Fitting a nanobody to a helical face of an HD/PDEase domain

How can a binder cover oily side chains and still satisfy the polar groups beside them? That is the problem posed by this HD/PDEase domain-containing protein from TACK group archaea, whose helices display aliphatic and aromatic residues among lysine, serine and asparagine. All structures and outcomes here come from computational models, and none has been checked by experiment.

Target sequence: MQWNLNNFTKLAFSRLIQPFGDNLNDVVKITKAFSYAASAYSGIFRNESHEPYINHAMKVALILTDELKVHDVDTICAAILHDAIEKSKEDSPVVEDLRSNFGDSIYDTIRILTEPKTNEENREKLLVKYFENISKGPKMPRFIKLADRLDNARFLKNDRKKEKALRYKEETQKYILPLAEKTDDTIALKLSIALYEIK

Starting nanobody, our first lead: QVQLVESGGGLVQAGGSLRLSCAASGSISYALANGWYRQAPGKQRELVAAIIGEDKPRYADSVKGRFTLSRDNAKNTVYLQMNSLKPEDTAVYYCNVFLMSDYWGQGTQVTVSS

Structure prediction before any mutation:
Amino acid sequence: MQWNLNNFTKLAFSRLIQPFGDNLNDVVKITKAFSYAASAYSGIFRNESHEPYINHAMKVALILTDELKVHDVDTICAAILHDAIEKSKEDSPVVEDLRSNFGDSIYDTIRILTEPKTNEENREKLLVKYFENISKGPKMPRFIKLADRLDNARFLKNDRKKEKALRYKEETQKYILPLAEKTDDTIALKLSIALYEIK
Amino acid sequence: QVQLVESGGGLVQAGGSLRLSCAASGSISYALANGWYRQAPGKQRELVAAIIGEDKPRYADSVKGRFTLSRDNAKNTVYLQMNSLKPEDTAVYYCNVFLMSDYWGQGTQVTVSS
Repeated sequence: MQWNLNNFTKLAFSRLIQPFGDNLNDVVKITKAFSYAASAYSGIFRNESHEPYINHAMKVALILTDELKVHDVDTICAAILHDAIEKSKEDSPVVEDLRSNFGDSIYDTIRILTEPKTNEENREKLLVKYFENISKGPKMPRFIKLADRLDNARFLKNDRKKEKALRYKEETQKYILPLAEKTDDTIALKLSIALYEIK
Repeated sequence: QVQLVESGGGLVQAGGSLRLSCAASGSISYALANGWYRQAPGKQRELVAAIIGEDKPRYADSVKGRFTLSRDNAKNTVYLQMNSLKPEDTAVYYCNVFLMSDYWGQGTQVTVSS
């Protein structure tokens, strides 16, 4: 397997493992999650910027470690891997890989975070249920979902497709901001600021 | 697919040295986690040393200063130089490479006598 890491991705990885530096097992676990994600997201880009998708996953993990001071190794691994099921190719062994490489806690978290497939008729109903399940569930998926939304909101403030960005803003205000307010004051404030900057 | 073959194990007296080799059938230069684990009878497999990305090797506290991990990308081989060996280092030593999953060698026995 061959992949080219840009300078941001390498620096993000180095920064991400710093809080874990004396725990060799934790550093290796994060490294394995990063290595799997880099392969799983290979050739996927964040839109017109041509930024590799792995950079989104790394930024979500860095929000957790640096901005929210979450230093739980399983939460960071799940954040790196949070889109692995969604971005997998048909017939991918991703479900078996996640269980065998990273265990049930990380796998269950990624399952909770994977959005349902929707159509025009069922989108609202399925999304309401999806966010209700996250809100009633454990802390790990909640923090990851909030960090994911924060990174996406920050990314979209410069998006040329303003209509899509405004719809994302409205969806985040409706479903995600209430979750943030009941989960953590720091991320609720950061998310509010990022949403305000989408114009 | 990567196949890993360990060699260099054996019987040695306390204070002695051994050098373990792990030859890979494919390129390991792009693997971000390369290392050695060990398992003593009746105990869980434990991480001994690892190369993380392009960084210098890292070591478990129990072997730091005594063991040296290196990688020769041209030969697709990882080495573990073990100095100042102690009886508690007695174990089966396993080479590990992670790509999309763990790849393990069959293991090589290291026995350190008093």

Numbering runs sequentially along each chain and follows no antibody scheme. Mutations always refer to the binder, whose three variable loops are CDR1, CDR2 and CDR3.

1. What happens with Ala50Ile in CDR2, plus Asn96Leu and Ser101Ala in CDR3? Result: A large predicted loss. The original residues only graze the target: Ala50 at Leu24 and Val28, Asn96 at Lys32, and Ser101 at Asn101. The mutant has no reliable pose, and such light contacts do not explain why.

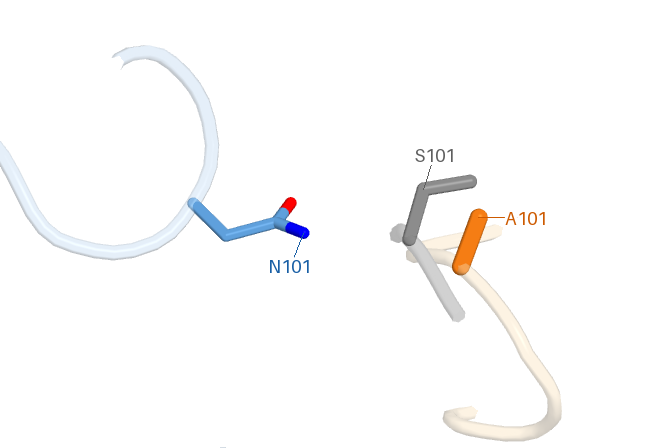
Ser101Ala overlaid on the earlier pose near target Asn101, with the old side chain gray, the new one orange and target residues blue. Here and below, any dashes link polar atoms that lie close in one sampled model; the description keeps to bonds found in a majority of the models.

2. How does Arg58Pro in CDR2 fare with Phe98Tyr and Leu99Lys in CDR3? Result: It scores far below the current lead. Pro58 still lies against target Leu24, and Tyr98 keeps the ring's contacts with target Lys32, Ser35 and Asn101, adding a hydrogen bond to the last. However, position 99 loses its backbone hydrogen bond to target Ser35, and binder Tyr30 leaves target Met1. A new hydrogen bond does not guarantee a better design.

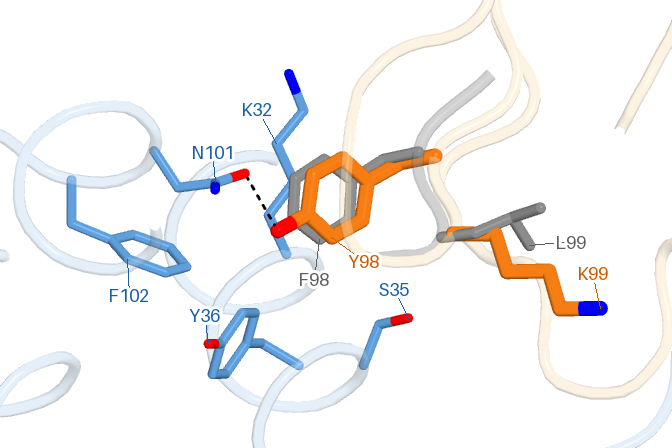
Phe98Tyr and Leu99Lys beside target Lys32, Ser35 and Asn101.

3. What about Tyr30Leu in CDR1, with Asn96Trp, Met100Trp and Asp102Thr in CDR3? Result: The predicted effect is strongly negative. In the current lead, Tyr30 touches target Met1, Met100 rests on target Tyr36 and Ser39, and Asp102 forms a salt bridge with target Lys32. No convincing pose emerges for the mutant. Threonine cannot supply that charge, and the tryptophans may be too bulky.

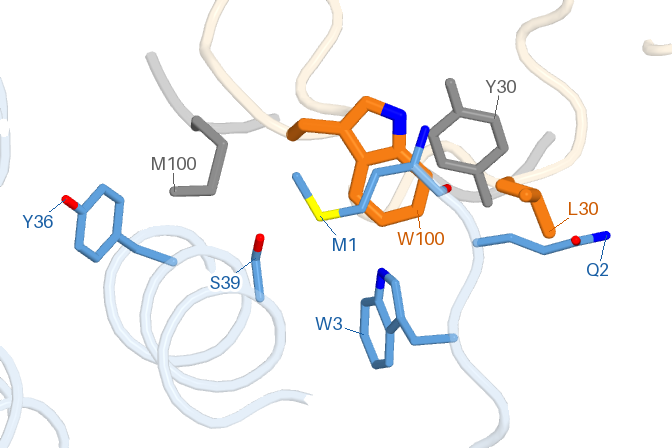
Met100Trp and Tyr30Leu overlaid on the earlier pose near target Met1, Tyr36 and Ser39.

4. Where do Leu32Met in CDR1 and Ser101Thr and Asp102Glu in CDR3 take us? Result: Far below the current lead by the score. Binder Leu32 sits against target Trp3, Phe34 and Ser35. Methionine remains hydrophobic and glutamate remains acidic, yet the mutant's placement is uncertain. Preserving chemical class may not be enough when shape and reach change.

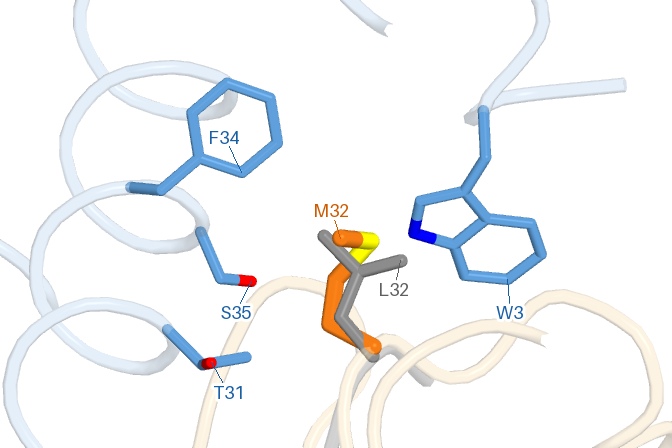
Leu32Met beside target Trp3, Phe34 and Ser35.

5. What follows from Tyr30Val and Ala33Ile in CDR1, Glu54Ser in CDR2 and Phe98Asp in CDR3? Result: They are predicted to diminish binding sharply, and no dependable pose is found. Ala33 and Glu54 only brush target Thr31 and Lys10, respectively, whereas Phe98 covers target Lys32, Ser35 and Asn101. Replacing that broad ring with a small carboxylate is a plausible cause, though not an isolated one.

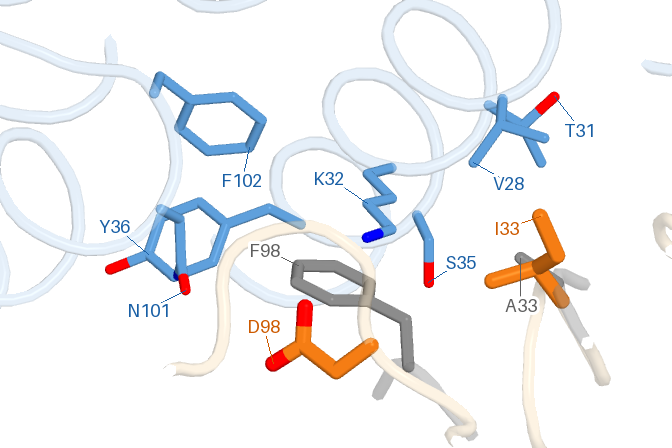
Phe98Asp and Ala33Ile overlaid on the earlier pose near target Thr31, Lys32 and Ser35.

6. What do Tyr30Asn in CDR1, Ile52Leu in CDR2 and Ser101Arg in CDR3 do together? Result: A predicted gain, and all three carry forward into the new lead. Leu52 holds target Val27, Val28 and Thr31 but gives up Phe13. Asn30 only skims target Met1 and Gln2, and Arg101, like the serine before it, scarcely reaches target Asn101. The unchanged binder Glu54 gains a salt bridge to target Lys10, so the benefit may be indirect.

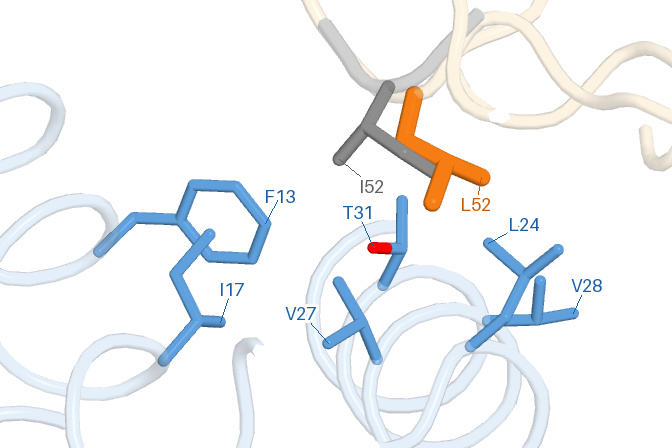
Ile52Leu among target Phe13, Val27, Val28 and Thr31.

7. How do Leu32Met and Ala33Lys in CDR1 combine with Phe98Ile in CDR3? Result: The mutant is greatly inferior by the score and lacks a trustworthy pose. Ala33 lies near target Thr31 and Lys32, so a lysine there could meet repulsion. Losing the flat ring at 98, or altering Leu32's fit against target Trp3 and Phe34, might also contribute.

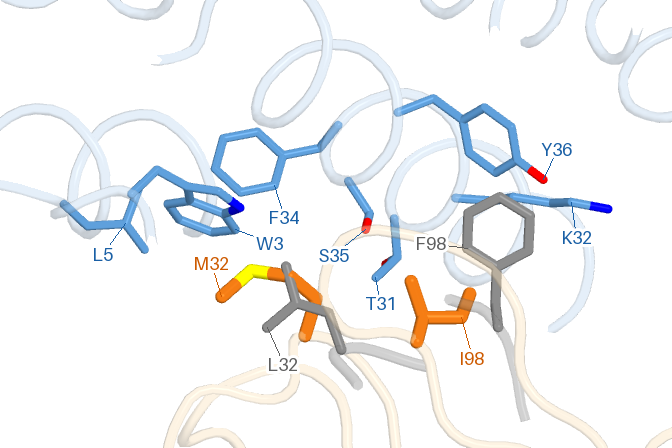
Leu32Met and Phe98Ile near target Trp3, Lys32, Phe34 and Ser35.

8. What if we make Leu32Val in CDR1, Glu54Gly in CDR2 and Met100Leu in CDR3? Result: The predicted effect is negative. The shorter Val32 no longer reaches target Phe34, and Leu100 loses target Ser39. Gly54 forfeits the glutamate's salt bridge to target Lys10, along with its packing and hydrogen bond to target Trp3. A new salt bridge from binder Arg101 to target Asp97 apparently cannot compensate.

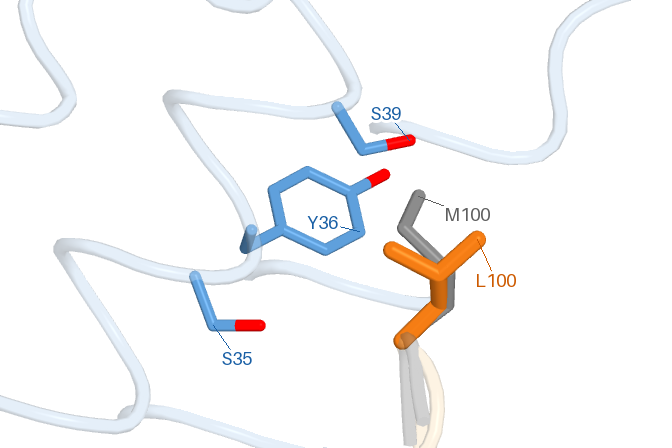
Met100Leu beside target Ser35, Tyr36 and Ser39.

9. How does the score respond to Glu54Pro and Arg58Lys in CDR2, with Asp102Glu in CDR3? Result: It falls far below the current lead's. Glu102 preserves the salt bridge to target Lys32. Pro54 touches target Lys10 and Phe13 but has no charge to offer, while Lys58 meets target Leu24 and Val27 without arginine's hydrogen bond to the target Gly21 backbone. The lost polar interactions may outweigh the added packing.

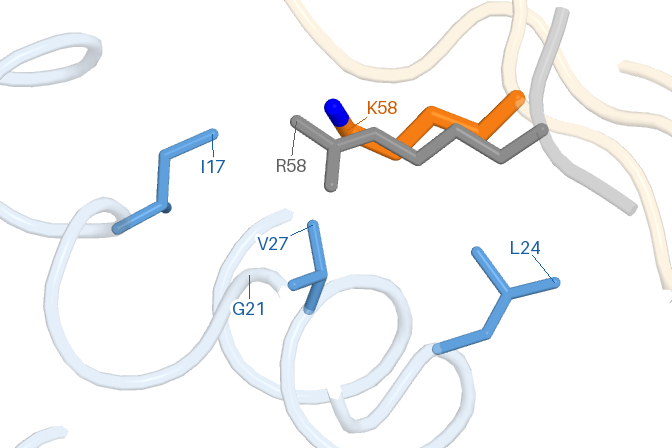
Arg58Lys near target Gly21, Leu24 and Val27.

10. What comes of Leu32Val in CDR1 with Leu52Phe, Gly53Val and Glu54Gly in CDR2? Result: A steep predicted loss. Phe52 additionally reaches target Ile17, and Val53 meets target Lys10 and Phe13, but the pose shifts. Binder Met100 loses both target Tyr36 and its backbone hydrogen bond to target Asn101. Contacts gained by CDR2 seem to come at CDR3's expense.

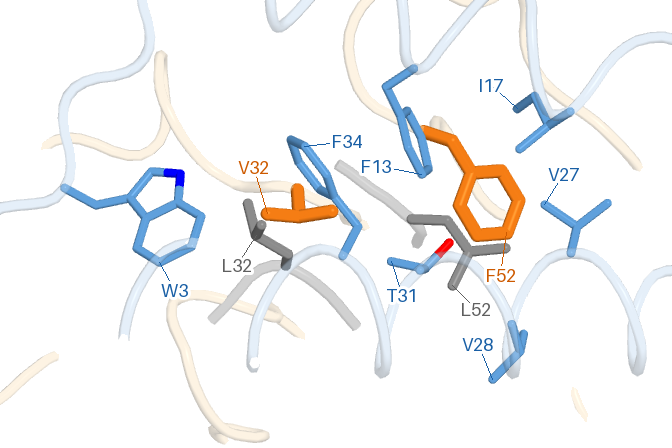
Leu52Phe and Leu32Val near target Trp3, Ile17, Val27 and Phe34.

11. And Leu32Phe in CDR1, Leu52Ile and Gly53Ala in CDR2, and Asn96Ser in CDR3? Result: This mutant ends up far inferior by the score. Phe32 adds target Phe13 and Thr31 but leaves Ser35, and Ile52 trades target Val28 for Phe13. Ala53 and Ser96 make no lasting contact. Binder Glu54 also loses its salt bridge to target Lys10, perhaps because the loops resettle.

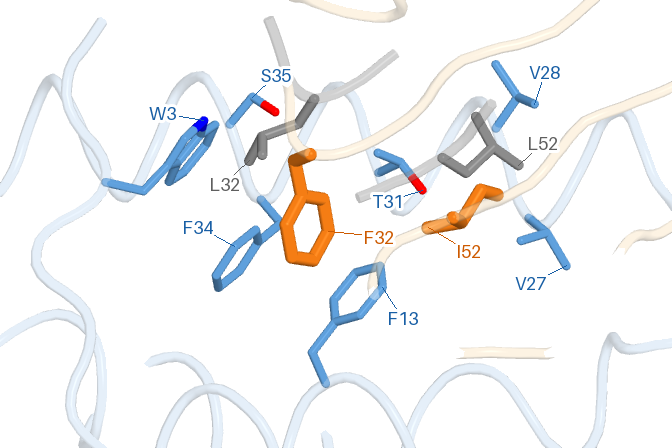
Leu32Phe and Leu52Ile among target Trp3, Phe13, Thr31 and Phe34.

12. What is the effect of Leu52Tyr and Glu54Gly in CDR2, plus Leu99Lys and Met100Leu in CDR3? Result: Binding is predicted to diminish greatly, with no credible pose. Tyrosine may fit poorly where Leu52 meets target Val27 and Val28, and glycine again removes the charge facing target Lys10. Leu99 has no stable target contact in the current lead, so its part is unclear.

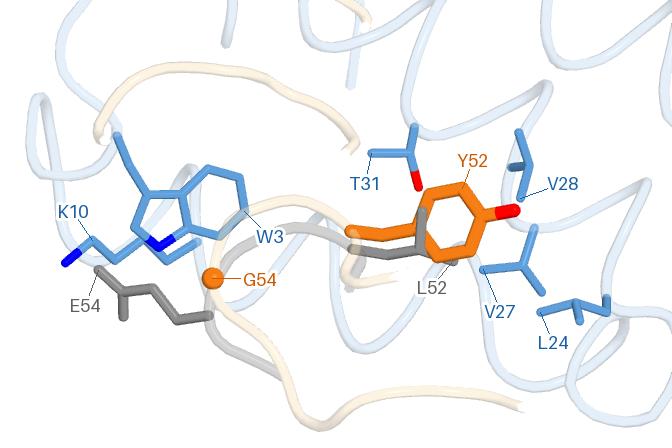
Leu52Tyr and Glu54Gly overlaid on the earlier pose near target Trp3, Lys10, Val27 and Val28.

13. How does Ala33Lys in CDR1 perform with Phe98Leu and Arg101Gln in CDR3? Result: Another large predicted loss, without a settled pose. Arg101 contributes little direct contact. As in mutant 7, a positive charge arrives near target Lys32 just as the binder's ring leaves it, so the two effects cannot be separated.

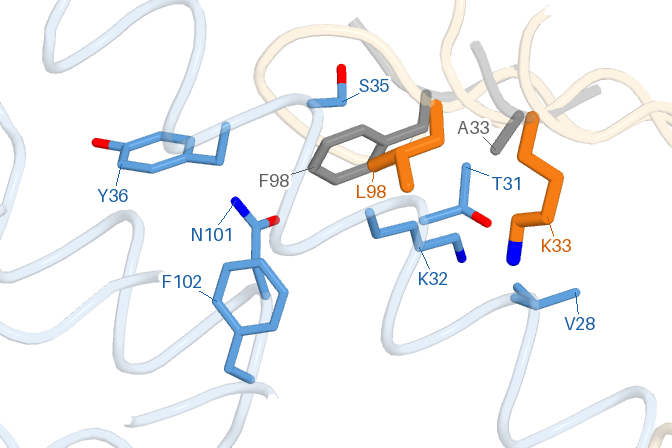
Phe98Leu and Ala33Lys overlaid on the earlier pose near target Thr31, Lys32 and Ser35.

14. What do we get from Leu32Met in CDR1, Gly53Tyr in CDR2 and Phe98Met in CDR3? Result: The score drops far below the current lead's. Met32 spreads onto target Phe13 and Thr31, Tyr53 meets target Lys10, and Met98 exchanges target Asn101 for Thr31. The binder moves, and Met100 surrenders the same contacts as in mutant 10, suggesting that they matter.

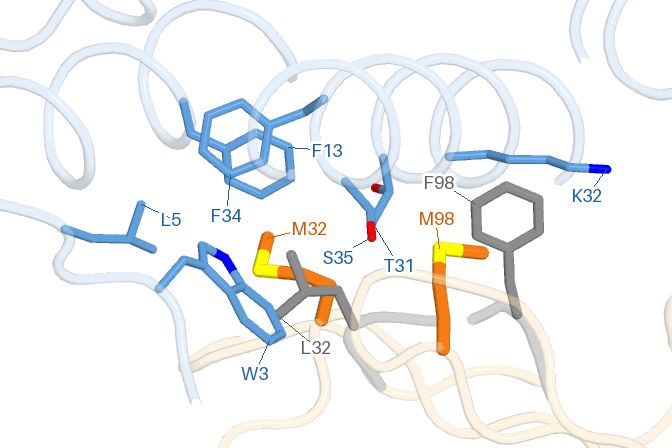
Leu32Met and Phe98Met near target Phe13, Thr31, Lys32 and Phe34.

15. What about Glu54Asn, Arg58Lys and Tyr59Ile in CDR2, with Arg101Leu in CDR3? Result: The predicted effect is heavily negative, and the pose is unresolved. Tyr59 and Arg101 are peripheral. Neutral asparagine cannot form a salt bridge with target Lys10, and lysine may again miss the target Gly21 backbone, echoing mutant 9.

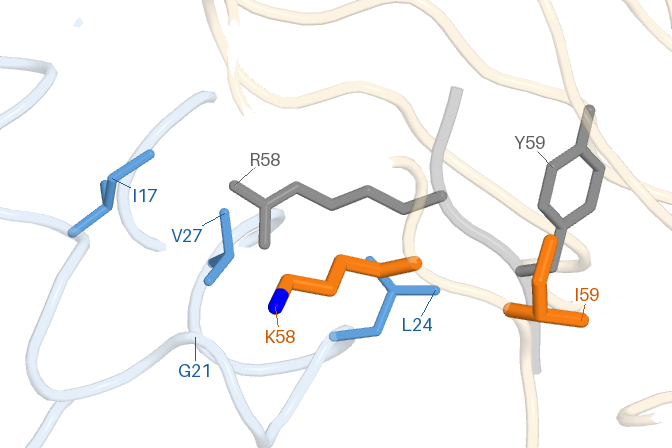
Arg58Lys and Tyr59Ile overlaid on the earlier pose near target Gly21, Leu24 and Val27.

16. How do Ala33Leu and Asn34Met in CDR1 fare with Gly53Leu and Lys56Ile in CDR2? Result: They are predicted to boost binding, and all four are kept. Where alanine and glycine hardly reached the target, Leu33 now meets its Val28, Thr31 and Lys32, and Leu53 its Phe13 and Phe34. Ile56 joins in on target Phe13, which the lysine did not engage, while position 34 stays out of steady contact. Binder Phe98 gains target Tyr36, although Leu52 loses target Val28 and Arg58 loses target Leu24. Better coverage of hydrophobic surface probably explains the gain, but no single mutation can claim it.

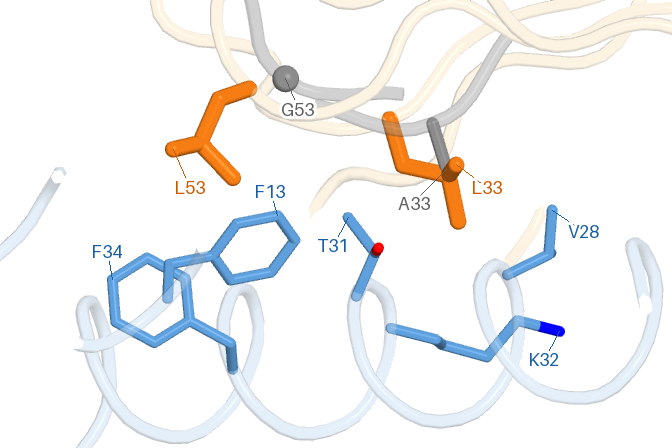
Ala33Leu and Gly53Leu against target Phe13, Val28, Thr31, Lys32 and Phe34.

Mutant 16, which includes the mutations of mutant 6, is the best design overall. It scores far above the start, and its interface is predicted with confidence.

Final sequence: QVQLVESGGGLVQAGGSLRLSCAASGSISNALLMGWYRQAPGKQRELVAAILLEDIPRYADSVKGRFTLSRDNAKNTVYLQMNSLKPEDTAVYYCNVFLMRDYWGQGTQVTVSS

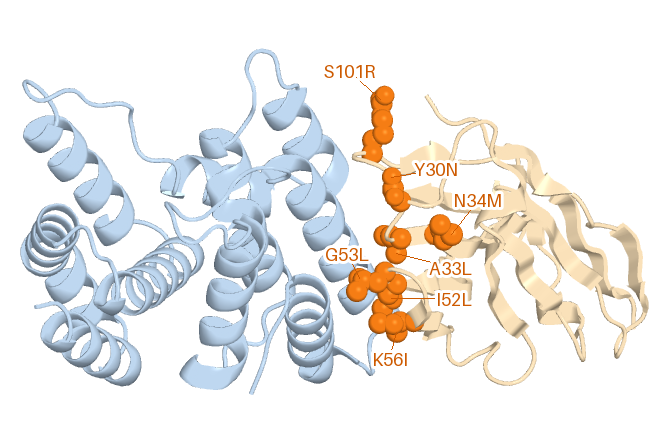
The final complex, with the target pale blue, the binder pale orange and side chains that differ from the start as orange spheres.

So what does this target want? The predictions favor aliphatic side chains over its hydrophobic face: binder Leu52, Leu53 and Ile56 around target Phe13, Leu32 and Leu53 on target Phe34, Leu33 on target Val28 and Thr31, and framework Leu47 on target Leu24 and Val28. In CDR3 they favor Phe98 across target Lys32, Ser35, Tyr36 and Asn101, Met100 on target Tyr36 and Ser39 with a backbone hydrogen bond to target Asn101, and Asp102 paired with target Lys32. Glu54 and Arg58 also seem worth keeping, although neither is among the final design's main contacts.

The predictions disfavor replacing binder Leu32 or Phe98, putting lysine at 33 or an aromatic ring at 52, and adding packing that pulls CDR3 away from the target. Since every mutant combines several mutations, these preferences remain inferences.